# Nanobody variants against a bacterial four-helix bundle protein

The target was a bacterial four-helix bundle protein, possibly one domain of a longer chain, and the binder was a nanobody (VHH).

Target sequence: MELIGYKRLIVWQKTDELALLIYKITASFPKSEIFSLTSQLRRAALSVPTNIVEGYARNSRIEFKRFIVIALGSLAETKYLLDVSFRLKYIDEGVCNKAMYVADESGRLLWKLYRSIK

Starting nanobody: EVQLVESGGGLVQPGGSLTLSCAASGFTYPVVLNAWYRQAPGKKRELVAGINSGGSTLYDDSVKGRFTISRDNAKNSVYLQMNSLRAEDTAVYYCARFQRPSGSSLTGVWGQGTLVTVSS

Folding the sequences together gives this model.
Amino acid sequence: MELIGYKRLIVWQKTDELALLIYKITASFPKSEIFSLTSQLRRAALSVPTNIVEGYARNSRIEFKRFIVIALGSLAETKYLLDVSFRLKYIDEGVCNKAMYVADESGRLLWKLYRSIK
Amino acid sequence: EVQLVESGGGLVQPGGSLTLSCAASGFTYPVVLNAWYRQAPGKKRELVAGINSGGSTLYDDSVKGRFTISRDNAKNSVYLQMNSLRAEDTAVYYCARFQRPSGSSLTGVWGQGTLVTVSS
């Protein structure tokens, strides 16, 4: 299947992978967190690729850069909430490290994209 | 209509510190990101630091460990603590507020800038 539009962007693919991983990880969180940590972490993670898509749709270099900056903020939030989830023992070290690795890769790609837009 | 006013710029020696302030006044929509940008002579305005609605921060690699962004919601103010300043930090610093009015539009509001000069 040929990828089209924003789906061709490696950064989108990686951030989409992260968002789906977060949904999988949080599926086993305590029910008491449904409207708290679970929802906050899912919102932050999904916001990363969503902002890439929105910025891409603006068809403007200045606008796209702005959305990439917003995505970087959401990624920082995702990483923080992952760390909180580990410290609360909702995820083990292995799960946390795997998700953090994908998040770190996402961050490197987002910064590369930001700097490449003139 | 929100307005942003920066303050705290000035002349400082290498290794010194400054605190920049950005006060917001007027009507605001919920913030998506508060940010500090800087523009050195002959260069494009570039992101320095950001703090999102949830309080998570991001930094350009050139300032990590030296600069700290913070926000005081009660005072509608955003700060940039700049430590261990270097000559290459010389620039006009701008605060920005990215917000989303009703609907899907993302808008950016900018201050007028404050000059930071790092010189021995």

The target site centred on the helical stretch from R66 to E77, where F67, V69, I70 and L72 offered nonpolar surface next to the small G73 and A76. Target W111 and Y114 extended that surface, and R43, E54, R58 and R115 added charge. Numbering is sequential along each chain and follows no antibody scheme. All structures and binding outcomes here were computed, and none was measured. Each design was made from, and compared with, the best one so far, called the working design.

## L58Q

The CDR2 change L58Q was predicted to be severely damaging. The leucine had rested against target L72 and W111, whereas the glutamine variant could not be placed reliably on the target. A polar amide was probably a poor partner for these hydrophobic side chains. The starting design was retained.

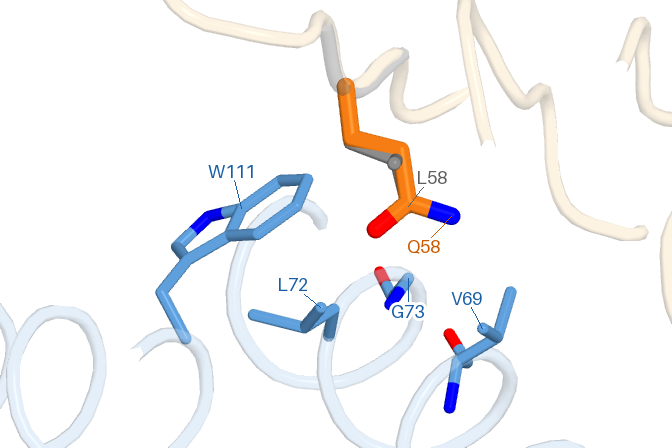
L58Q overlaid on the earlier pose, with the old side chain in gray, the new one in orange and target V69, L72, G73 and W111 in blue. In every panel, a dashed line is a polar contact in that particular model; only those that persist from model to model count as bonds in the text.

## L33K+S104K

Combining L33K in CDR1 with S104K in CDR3 gave a large predicted loss. Binder L33 had covered target V69 and I70, and S104 had formed a backbone hydrogen bond with target R58. No convincing complex emerged for the variant. Burying a lysine, or bringing one near an arginine, could each be costly, but the pair did not separate these effects.

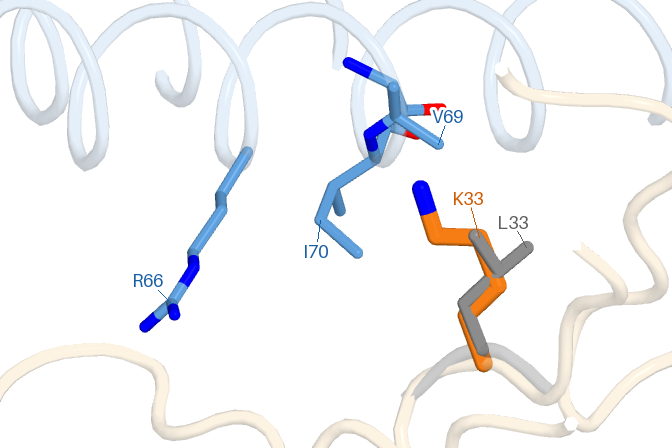
L33K superimposed on the earlier pose, beside target R66, V69 and I70.

## S105D

S105D, in CDR3, was predicted to strengthen binding. The serine had only grazed target R58, while the aspartate formed a salt bridge with this loop residue. Binder L106 also gained contact with target I70. Charge pairing plausibly explained the improvement, and this variant became the working design.

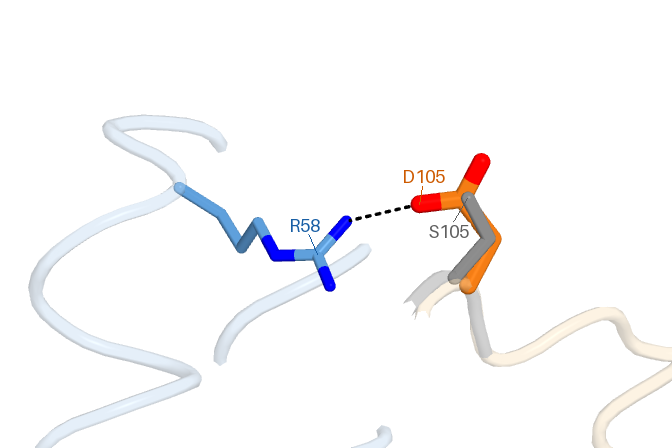
S105D and target R58.

## L33G+F98Y

Predicted affinity was far lower with L33G+F98Y. Binder L33 had lain against target V69 and I70, and F98 in CDR3 against target R66 and I70, but the new design had no dependable bound arrangement. Glycine removed a hydrophobic side chain, and tyrosine added a hydroxyl that might have been hard to accommodate. Either could have been responsible.

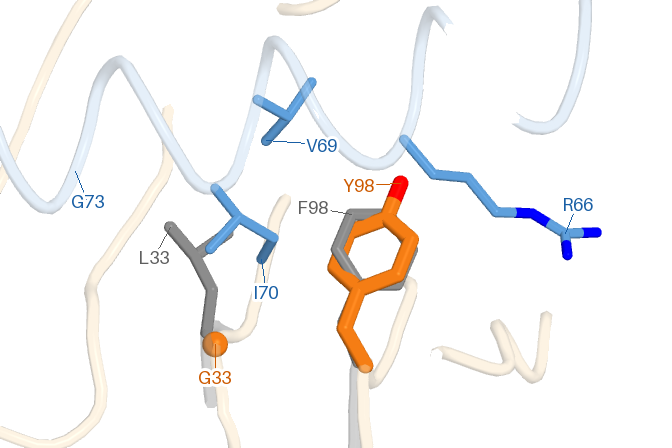
L33G+F98Y with target R66, V69, I70 and G73.

## G54K

The CDR2 change G54K produced a predicted gain. Glycine had made no consistent contact, whereas lysine lay against target E77, although it also approached the positive charge of target R43. Hydrogen bonds from binder E46 to target Y114 and from binder N52 to target E77 disappeared, as did the contact of binder F98 with target I70. The added packing apparently outweighed these costs, and G54K was carried forward.

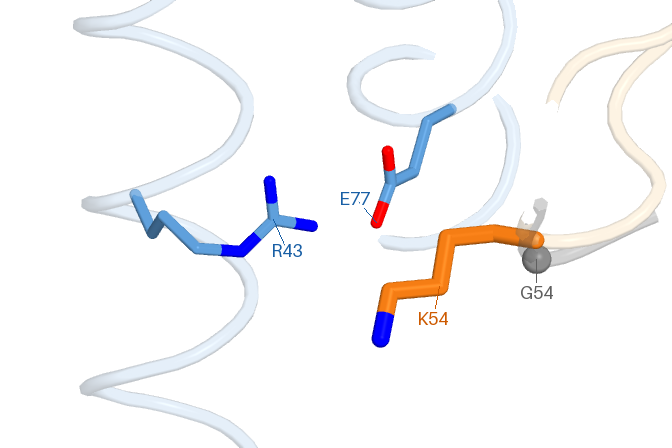
G54K with target R43 and E77.

## L106N

L106N, in CDR3, was predicted to be neutral. Leucine's packing against target R66, F67 and I70 gave way to a backbone hydrogen bond with R66. Meanwhile, binder N52 settled against target G73, and binder R100 was no longer close to the similarly charged target R58. These shifts may have offset the lost nonpolar contact. The working design kept L106.

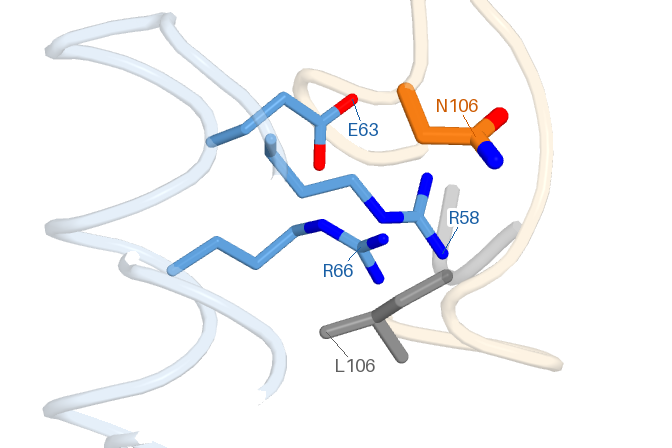
L106N near target R58, E63 and R66, with the old binder overlaid on the new pose.

## R100K

The conservative CDR3 change R100K was predicted to weaken binding. Lysine preserved the salt bridge to target E54 and avoided arginine's proximity to target R58, against which binder D105 now packed. The contacts therefore did not explain the loss. Arginine was retained.

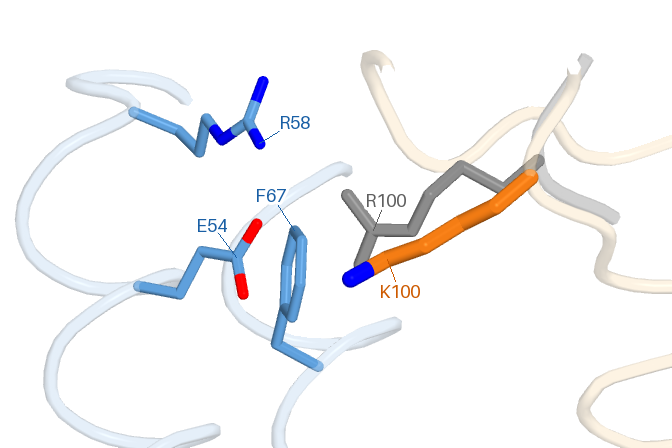
R100K among target E54, R58 and F67.

## S56A+L58I

Together, the CDR2 changes S56A and L58I were predicted to be advantageous. Alanine met target A76 and E77, as serine had, while isoleucine kept the contact with target L72 and gave up that with W111. Alanine may have been easier to bury, or isoleucine may have fitted better, but neither change was tested alone. Both entered the working design.

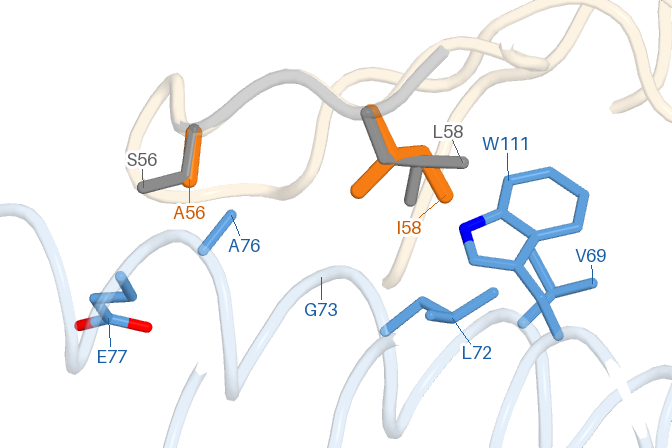
S56A+L58I with target V69, L72, G73, A76, E77 and W111.

## L33I

L33I lowered predicted affinity and was not kept. In the working design, binder L33 contacted target V69, and isoleucine did the same, so the contacts offered no explanation. Because the two side chains are hydrophobic isomers, shape was a likely cause: isoleucine branches closer to the backbone.

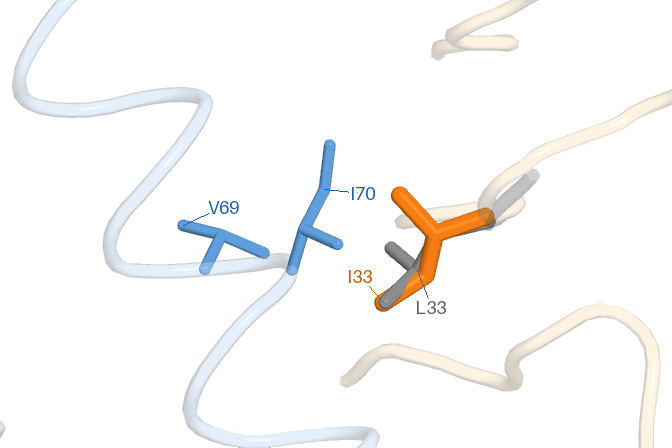
L33I beside target V69 and I70.

## K54N

K54N was predicted to be tolerated, with no clear gain or loss. Asparagine maintained the packing against target E77 and added a hydrogen bond to it. A positive charge at binder position 54 thus appeared dispensable, despite the acidic partner. Lysine remained in the working design.

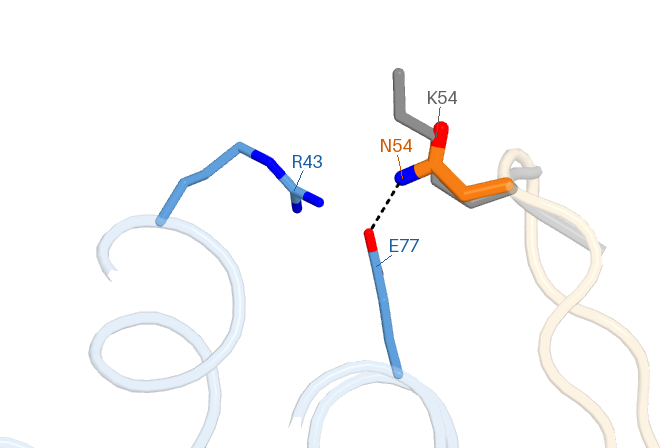
K54N with target R43 and E77.

## V32I

Predicted affinity was essentially unchanged by V32I in CDR1. Valine and isoleucine both leaned on target I70, and the extra carbon reached no new partner. Valine seemed sufficient for this hydrophobic contact and was kept.

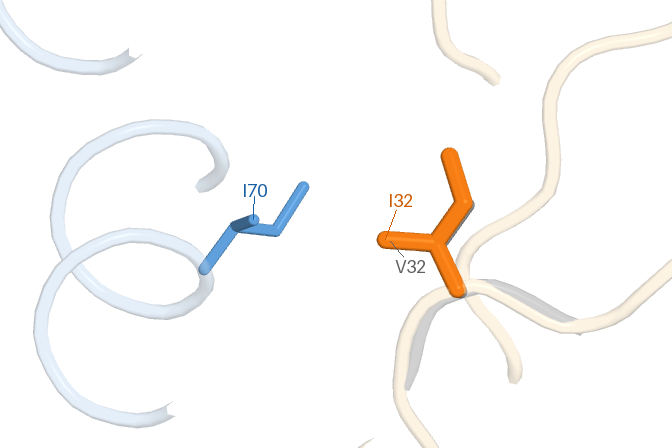
V32I next to target I70.

## V32W+L33S

The paired CDR1 changes V32W+L33S were predicted to be strongly deleterious. Binder V32 and L33 had contacted target I70 and V69, respectively, but the variant's position on the target was uncertain. Tryptophan may have been too bulky, serine too small and polar, or both. Neither was adopted.

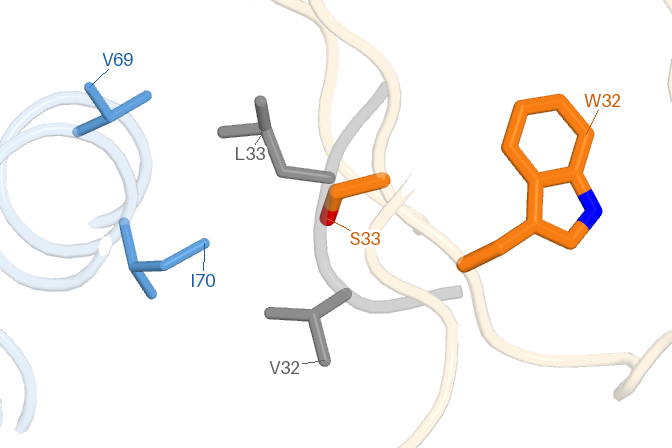
V32W+L33S laid over the earlier pose, with target V69 and I70.

## K54Y

K54Y made little difference to predicted affinity, and lysine stayed. Tyrosine lay against target E77, as lysine and asparagine had. The similar results for such different residues suggested that their advantage over glycine came from having a side chain that reached E77, or perhaps from a less flexible loop.

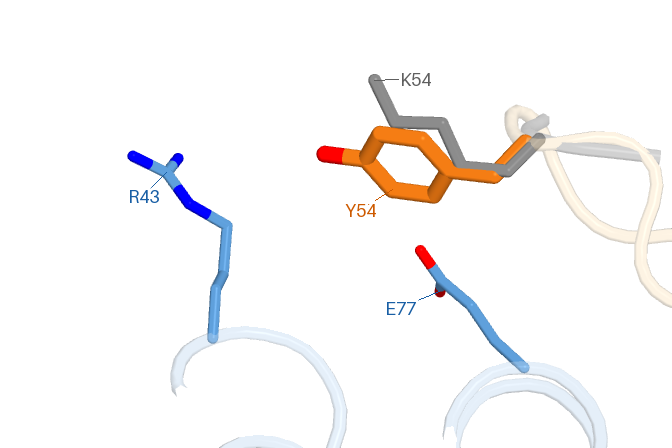
K54Y with target R43 and E77.

## L33F+D105Y

L33F+D105Y resulted in a predicted loss and was set aside. Phenylalanine reached target I70 as well as V69. Binder D105 made only marginal contact with target R58 in this working design, and tyrosine merely brushed target R58 and E63. An awkward fit of the phenylalanine ring or removal of the negative charge could have been at fault, and the contacts did not distinguish between them.

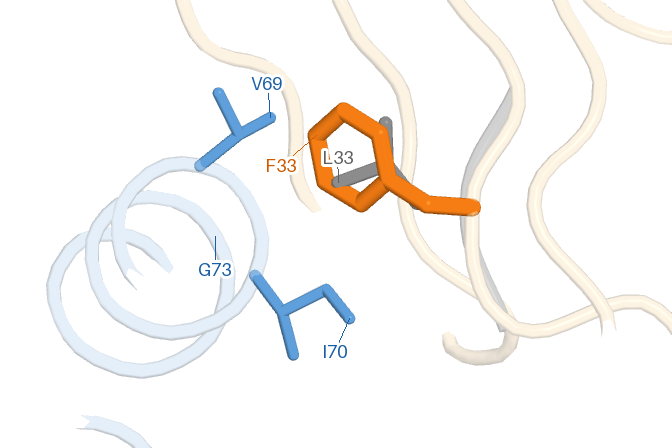
L33F beside target V69, I70 and G73.

## N52Y

The CDR2 change N52Y was predicted to weaken binding greatly. Asparagine had hydrogen-bonded to the backbone of target G73, and with tyrosine no reliable binding mode was found. Glycine leaves a helix backbone open to close approach, and the space that admitted a compact amide was probably too tight for an aromatic ring.

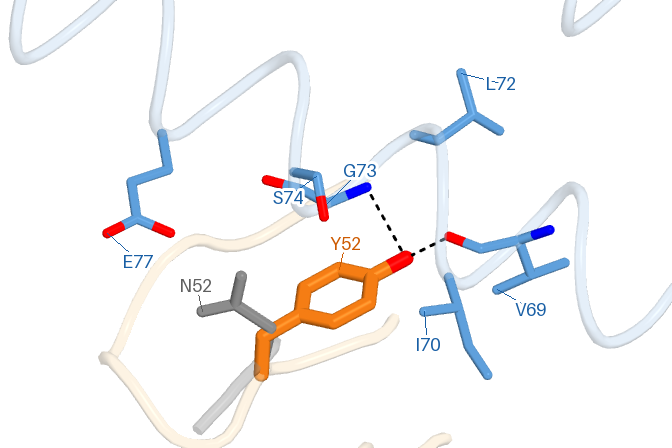
N52Y with target V69, I70, L72, G73, S74 and E77.

## Y29F+D105E

Y29F in CDR1, combined with D105E, was predicted to be neutral. Neither aromatic residue at binder position 29 engaged the target consistently, and glutamate, like aspartate, only skimmed target R58. The result was consistent with conservative changes at or beyond the rim of the interface. The working design was unchanged.

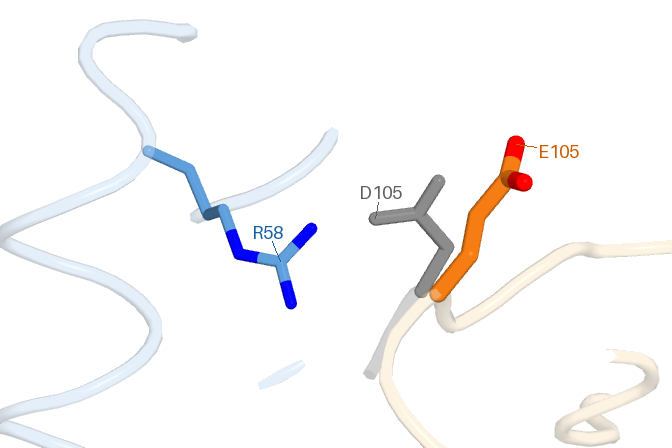
D105E and target R58.

## L33V

L33V was predicted to be damaging. Valine touched target I70 in place of V69, and binder L47 lost its backbone hydrogen bond with target Y114. The shorter side chain may have altered how the nanobody sat. Taken with L33I, this suggested that branching next to the backbone suited the position less well than leucine's shape.

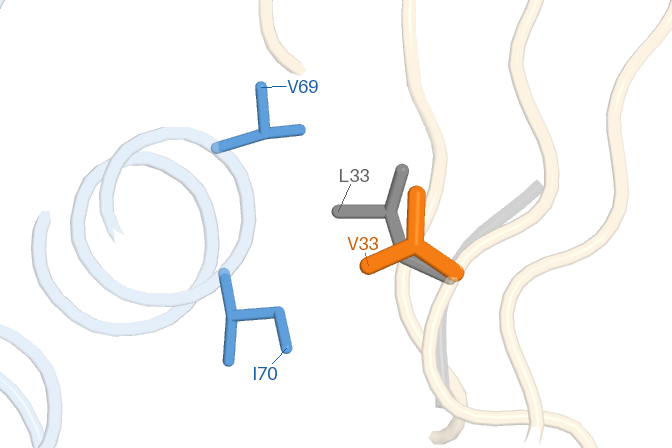
L33V beside target V69 and I70.

## S56A+L58I with G54K+S105D: the final design

The best design overall carried G54K+S56A+L58I+S105D. Its predicted affinity was far higher than that of the starting nanobody, and its interface was modelled with confidence.

Final nanobody: EVQLVESGGGLVQPGGSLTLSCAASGFTYPVVLNAWYRQAPGKKRELVAGINSKGATIYDDSVKGRFTISRDNAKNSVYLQMNSLRAEDTAVYYCARFQRPSGSDLTGVWGQGTLVTVSS

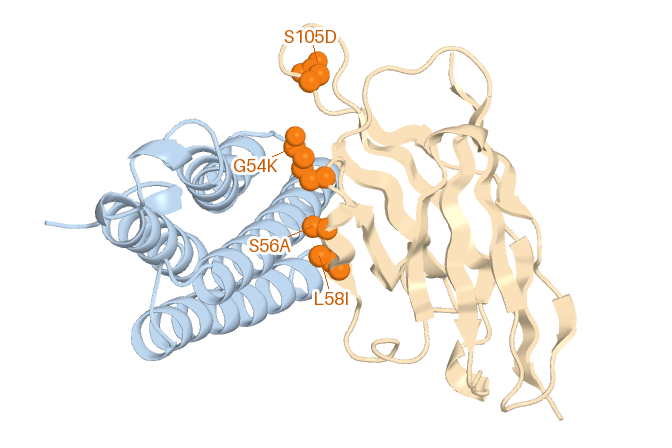
The final complex, with the target in pale blue, the binder in pale orange and side chains that differ from the start as orange spheres.

## What the predictions favored

The predictions favored hydrophobic cover for target V69, I70 and L72, supplied by binder positions 32, 33 and 58. Position 32 accepted valine or isoleucine, position 33 did best with leucine, and position 58 accommodated leucine or, alongside A56, isoleucine. Nearby, they favored the compact N52 against the backbone of target G73, and a side chain at binder position 54 that reached target E77, whether lysine, asparagine or tyrosine.

In CDR3, arginine was preferred at position 100, opposite target E54, and an acidic residue at 105, near target R58, although the latter salt bridge did not persist. Position 106 tolerated leucine or asparagine. Binder F98 covered target R66 and V69, framework L47 met target V69, W111 and Y114, and framework D60 paired with target R115, but no design isolated their contributions.

The predictions argued against glutamine at binder position 58, tyrosine at 52, glycine at 54, lysine at 100, and isoleucine or valine at 33. Charged, very small or aromatic residues at 33 also warranted caution, although they were tried only alongside other changes.